Mutating a minibinder against a Rab-GAP TBC domain

The starting design is a 65-residue, three-helix minibinder modelled against a Rab-GAP TBC domain-containing protein from Protostomia, possibly just one domain of it. All structures and outcomes here are computed predictions, and none is a laboratory measurement.

Target sequence: MMGLLSNMLKTKDIDIYEHLKSQELHPQYYSFRSLTLLLSQEFSLPDVLRIWDSVFLDEQRFNFLIKICCSMILIQREAILENDFASNVKLLQNYPRIDINVVITYAVSLA

Starting binder sequence: SMTRKEQVEAAIARLRKKIPETDPDTEAYRTLQEALAAGEEARAGSEEGVQRLIALMLEALFLLN

The predicted pose of the binder on its target:
Amino acid sequence: MMGLLSNMLKTKDIDIYEHLKSQELHPQYYSFRSLTLLLSQEFSLPDVLRIWDSVFLDEQRFNFLIKICCSMILIQREAILENDFASNVKLLQNYPRIDINVVITYAVSLA
Amino acid sequence: SMTRKEQVEAAIARLRKKIPETDPDTEAYRTLQEALAAGEEARAGSEEGVQRLIALMLEALFLLN
Repeated sequence: MMGLLSNMLKTKDIDIYEHLKSQELHPQYYSFRSLTLLLSQEFSLPDVLRIWDSVFLDEQRFNFLIKICCSMILIQREAILENDFASNVKLLQNYPRIDINVVITYAVSLA
Repeated sequence: SMTRKEQVEAAIARLRKKIPETDPDTEAYRTLQEALAAGEEARAGSEEGVQRLIALMLEALFLLN
């Protein structure tokens, strides 16, 4: 499971994957709480209950959450490729304000 | 359709079922316990408790999978 985000990044944008790998930056270590807090502003409690049940019965629903995380990283492509390690850690921990619908639309397109 | 009270109770029930299935020496276990505490605050009427419950259940999903 920890490899799903890294594998998706590798598949969708090898340049970002290799850049972060060269910095030994593991995005799951720096982004999880910030990303889930951001996402929680967009989900209702019934949504979370449906996702909860689906994850333990059908892993495809959890893949959507991984797509959201991947999209947030891909949207910041230009900054990530120009930044050093410390700047990328700050970027992922303090993700810039964004219309969540932009992120969701991007994530749907990753199919 | 579920009322807010029913939604909170359903969330608490899921957490209480998952906690004994989770290794207590893990971050996932701590997060489930924090989510349960947020559920108790939500049951008592806290709107902040509802938002924390949502966030912590999502985080627990990441940690469990």

The binder lays helix 3 across a mostly helical patch of the target. Binder I54 and L58 sit around target S40 and V48, binder M57, A60 and L61 gather at target W52, and binder F62 meets target F32, T36, C69 and the target's own F62. Helix 1 runs alongside, with Q7 against target L45 and P46, and K18 against target W52 and F56. Salt bridges join binder R14 to target D53 and binder E59 to target R33.

Each design below mutates the best design so far, initially the starting one, and is compared with it.

1. With L15K in the binder, the complex is predicted to be far less stable. L15, in helix 1, only grazes target W52, and the lysine variant cannot be placed on the target with confidence, so its contacts are unknown. A long, charged side chain may be hard to accommodate beside this aromatic patch. L15 stays.

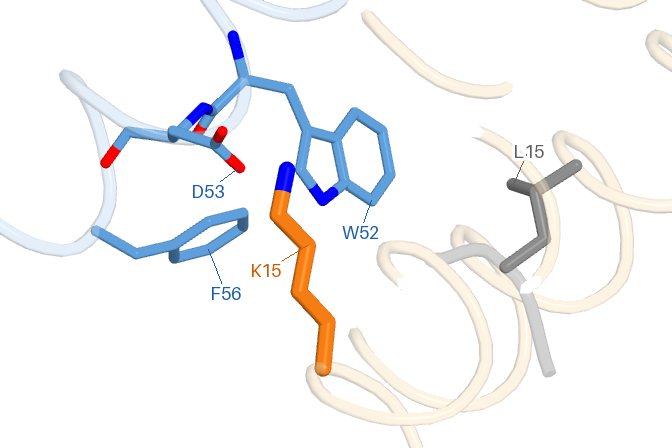
L15K laid onto the earlier design's pose, with the old side chain in gray, the new one in orange, and target W52, D53 and F56 in blue. In every panel, a dashed line is a polar contact in that particular model; the text goes by what most predictions agree on, which may be fewer bonds.

2. According to the model, T26S probably leaves affinity about where it is. This binder loop position makes no consistent contact with the target as either threonine or serine, so losing a methyl group seems to matter little. The mutation is not kept.

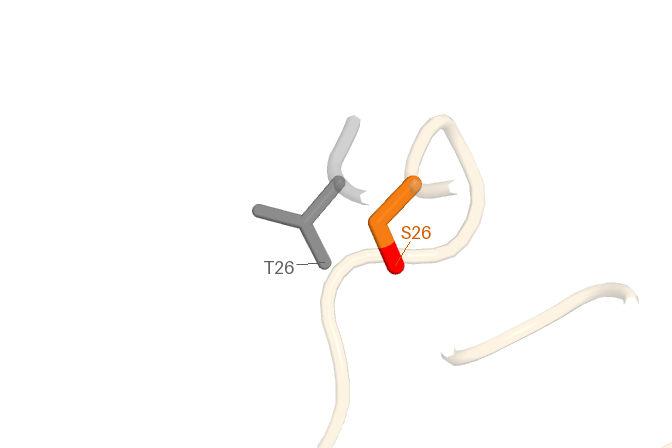
T26S, with no target residue near enough to be drawn.

3. The E59D variant is predicted to bind about as strongly as the best design so far. In helix 3, E59 forms a salt bridge with target R33, whereas the shorter aspartate hydrogen bonds to target T36. One polar contact may compensate for the other, which suggests that the salt bridge is replaceable. E59 stays.

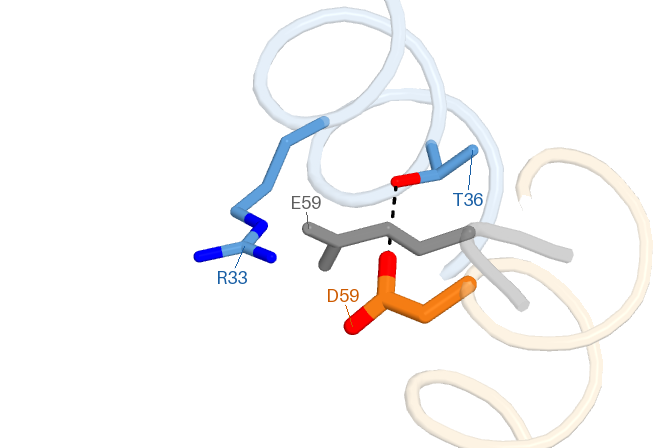
E59D with target R33 and T36.

4. Introduced into this binder, E34A is neutral for predicted binding. Neither residue at this helix 2 position holds a contact with the target. Elsewhere, binder I54 loses touch with target S44, at no apparent cost. The mutation is not kept.

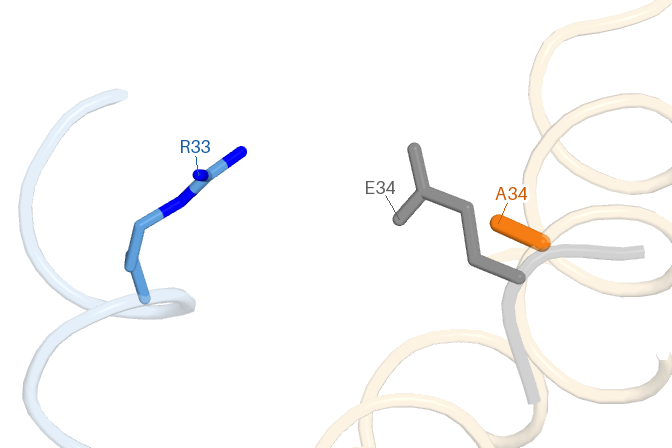
E34A with target R33.

5. If the binder takes on K18R, the complex is expected to be about as stable as before. Lysine and arginine both lie against target W52 and F56 from helix 1. Each offers a long aliphatic stem and a positive tip, both suited to aromatic rings, which may be why they are interchangeable. K18 stays.

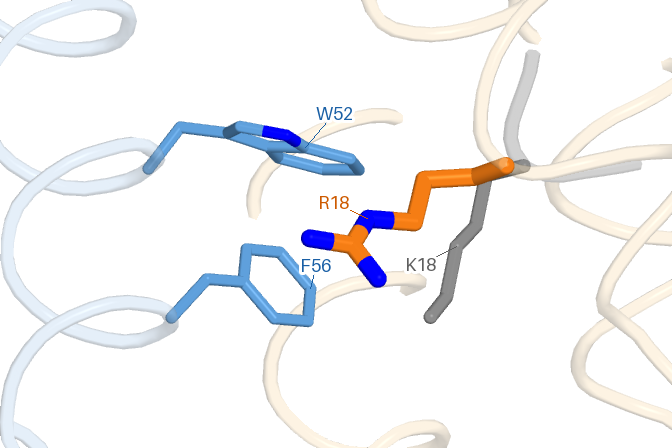
K18R with target W52 and F56.

6. The model suggests that A55V makes little difference to affinity. A55, in helix 3, only brushes target T36 and S40, and valine settles against S40. That small addition of contact is apparently too little to count, and the mutation is not kept.

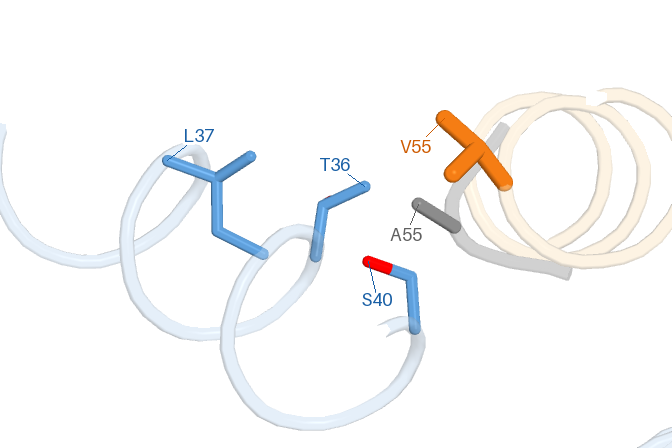
A55V with target T36, L37 and S40.

7. Predicted binding of the A60Q variant roughly matches that of the best design so far. Glutamine rests against target W52 from helix 3, as alanine does, while binder L32 loses its contact with the same tryptophan. The longer side chain seems to be tolerated without finding a new partner. A60 stays.

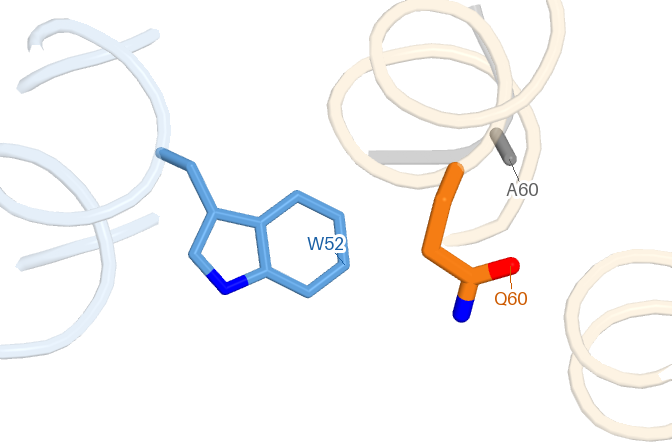
A60Q with target W52.

8. A11E is a large setback for predicted binding. A11, in helix 1, makes glancing contact with target L45 and L49, and with glutamate the model finds no reliable placement for the binder. A larger, charged group plausibly fits poorly against two leucines, where it would shed water without gaining a polar partner. A11 stays.

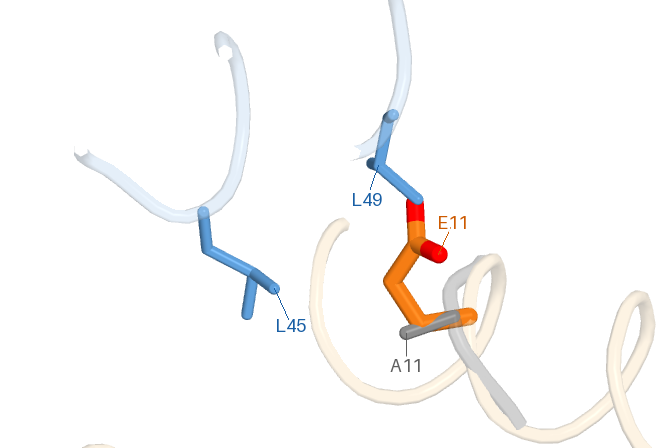
A11E laid onto the earlier design's pose, with target L45 and L49.

9. With E34D, the modelled complex is about as stable as before. Aspartate, like glutamate and alanine, makes no lasting contact with the target. Neither the length nor the charge of the side chain seems important at this helix 2 position, and E34 stays.

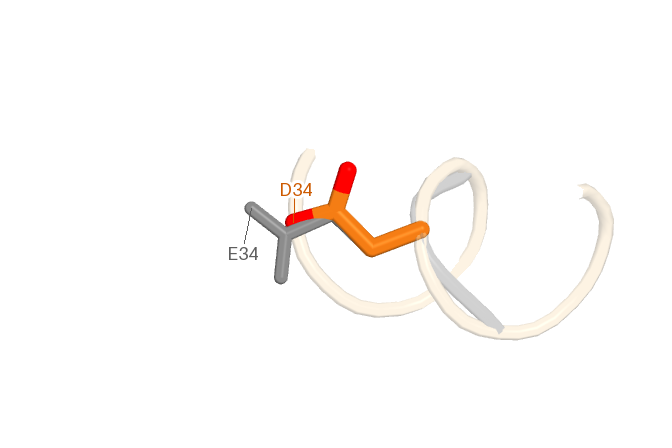
E34D, with the old binder laid onto the new pose and no target residue near enough to be drawn.

10. According to the model, A55L probably raises affinity. Where alanine only skims target T36 and S40, leucine sits firmly against both. Valine engages only S40 and gives no gain, so the likely advantage is leucine's longer nonpolar reach along this target helix. A55L is carried forward in the new best design so far.

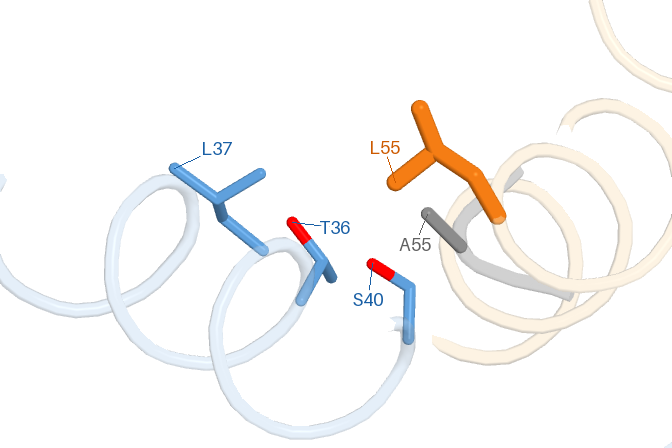
A55L with target T36, L37 and S40.

11. The A10V variant is expected to bind about as strongly as the best design so far. Valine turns a faint helix 1 contact with target L49 into a full one, and binder L55 picks up target L37, but binder R14 comes away from L49. These shifts may simply cancel. The mutation is not kept.

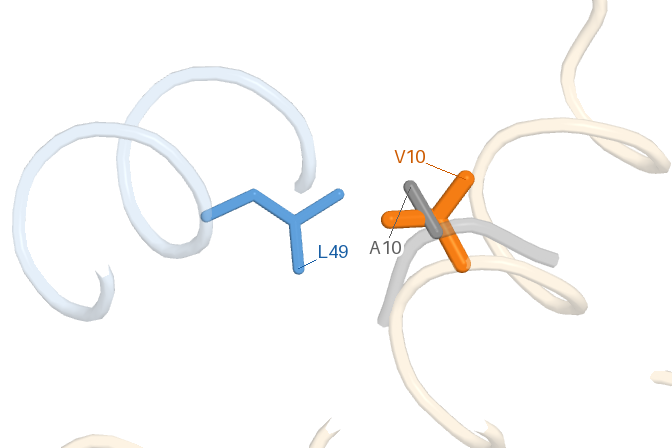
A10V with target L49.

12. In this binder, L58H is a setback for predicted binding. L58, in helix 3, nestles against target L39, S40 and V48. Histidine keeps S40 and meets F43 but gives up L39 and V48, and binder L55 loses target T36. A flat, polar ring probably fills this largely hydrophobic spot less well than leucine does. L58 stays.

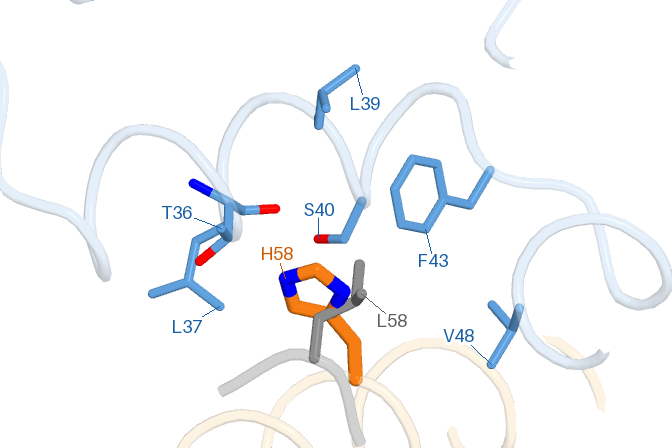
L58H with target T36, L37, L39, S40, F43 and V48.

13. Once the binder has I54K, the complex is predicted to be far more stable. I54, in helix 3, lies against target S40, L45 and V48. Lysine keeps those contacts, adds S44, and hydrogen bonds to the backbone of target S40 and F43. Its stem probably stands in for isoleucine while its amino group reaches carbonyl oxygens where the target helix gives way to a loop. Nearby, binder M57 moves from target V48 to L49, and binder L58 gains target T36. I54K joins A55L in the best design so far.

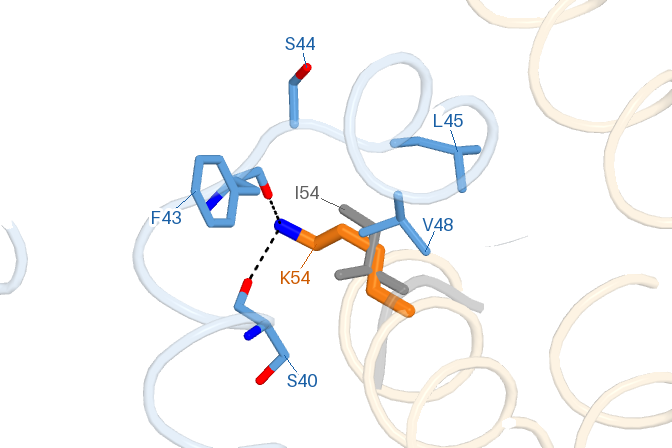
I54K with target S40, F43, S44, L45 and V48.

14. The model indicates that N65L probably lowers affinity. N65, the binder's last residue, lies in a loop against target F62. Leucine keeps that contact and adds target V55 and F56. The added hydrophobic contact looks favorable, so the contacts do not explain the decline. N65 stays.

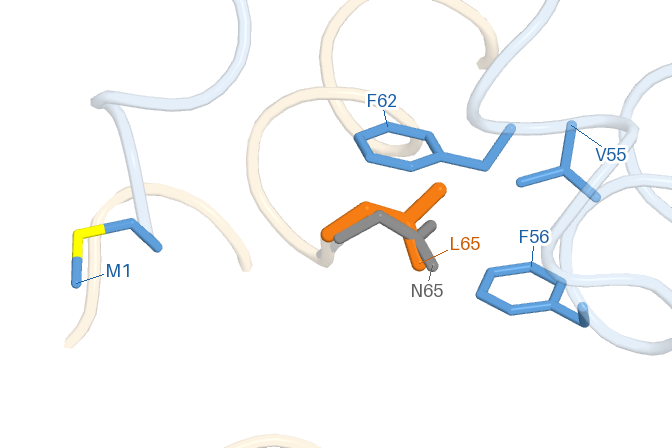
N65L with target M1, V55, F56 and F62.

15. The A60S variant is predicted to bind more strongly than the best design so far. Serine touches target W52 just as alanine does, and farther along helix 3, binder F62 gains a contact with target C69. The hydroxyl shows no hydrogen bond to the target, so the cause is uncertain, though a subtle reseating of the helix is possible. A60S is carried forward with I54K and A55L.

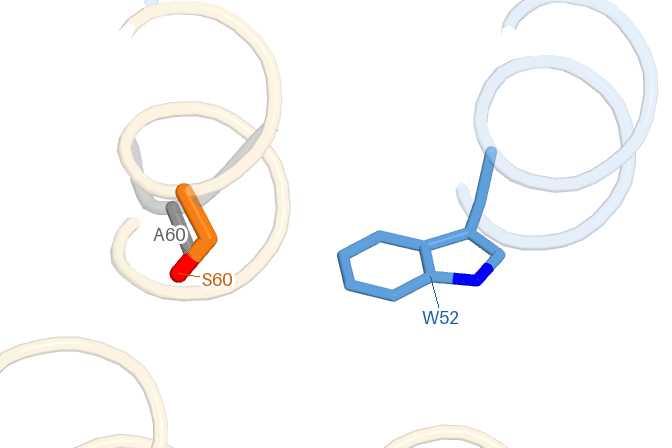
A60S with target W52.

16. L15S is a neutral change for predicted binding. Serine gives up leucine's faint contact with target W52, while at target L45, binder A11 gains a contact and binder L53 loses one. Leucine thus seems dispensable here. Although the background differs from design 1, this suggests that the trouble there comes from lysine's length or charge. The mutation is not kept.

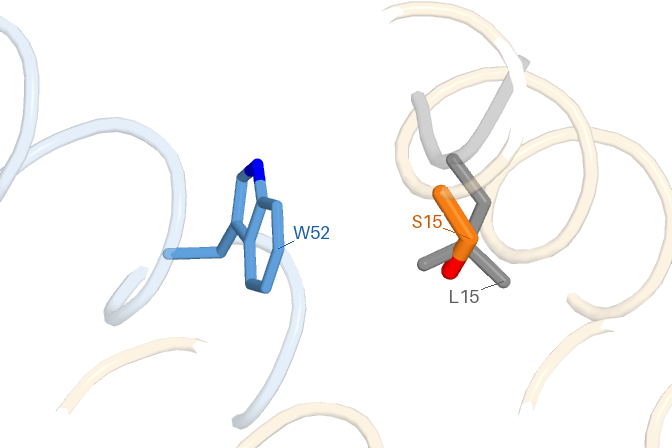
L15S with target W52.

17. If the binder acquires L55R, the complex is expected to be far less stable. L55 lies against target T36, L37 and S40, but arginine retains only L37, and binder E59 loses its salt bridge to target R33. Design 3 gives up that bridge without harm, so its loss is unlikely to be the whole cause. Since even alanine is tolerated at position 55, arginine's bulk or its positive charge near target R33 is probably disruptive. L55 stays.

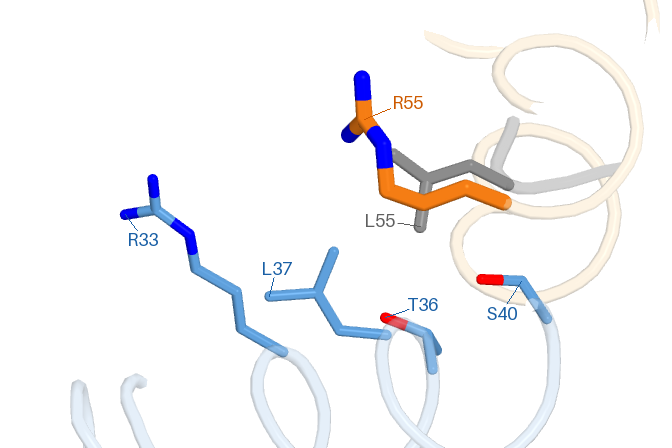
L55R with target R33, T36, L37 and S40.

The best design overall is design 15, which carries I54K, A55L and A60S, all in helix 3. It is predicted to bind far better than the starting design, and its interface is modelled with confidence.

Final binder sequence: SMTRKEQVEAAIARLRKKIPETDPDTEAYRTLQEALAAGEEARAGSEEGVQRLKLLMLESLFLLN

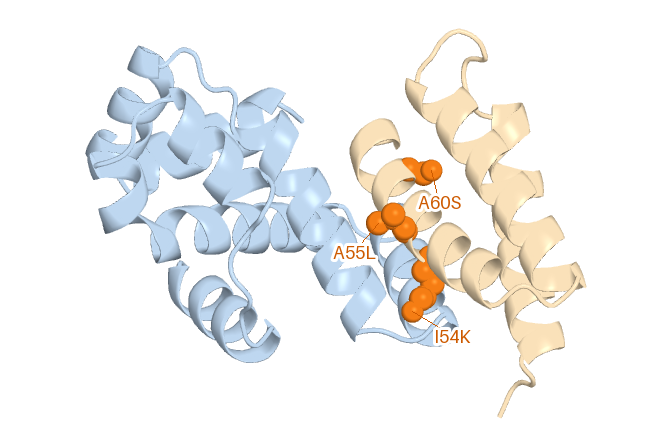
The whole final complex, with the target in pale blue, the binder in pale orange, and the side chains that differ from the start as orange spheres.

For this target, the predictions favor an interface carried by binder helix 3. Position 54 does best with lysine, whose stem covers target L45 and V48 while its tip hydrogen bonds to the backbone of target S40 and F43. Position 55 favors a nonpolar side chain with leucine's reach across target T36, L37 and S40, and position 58 favors leucine against target L39 and V48. At position 60, beside target W52, serine is preferred to alanine for reasons that remain unclear. Binder M57, L61 and F62 cover the hydrophobic surface around target W52, F56 and F32, with support from Q7 and R14 in helix 1, but none of these is tested by mutation.

The model accepts either lysine or arginine at binder position 18 and either acidic residue at 59, and it is indifferent to the changes tried at 10, 26 and 34. It disfavors glutamate at 11 and lysine at 15, where the original residues make only slight contact, as well as arginine at 55, histidine at 58 and leucine at 65. More contact alone does not ensure better predicted binding, and a new charge appears to pay off where it can reach a polar partner while the nonpolar contacts are preserved.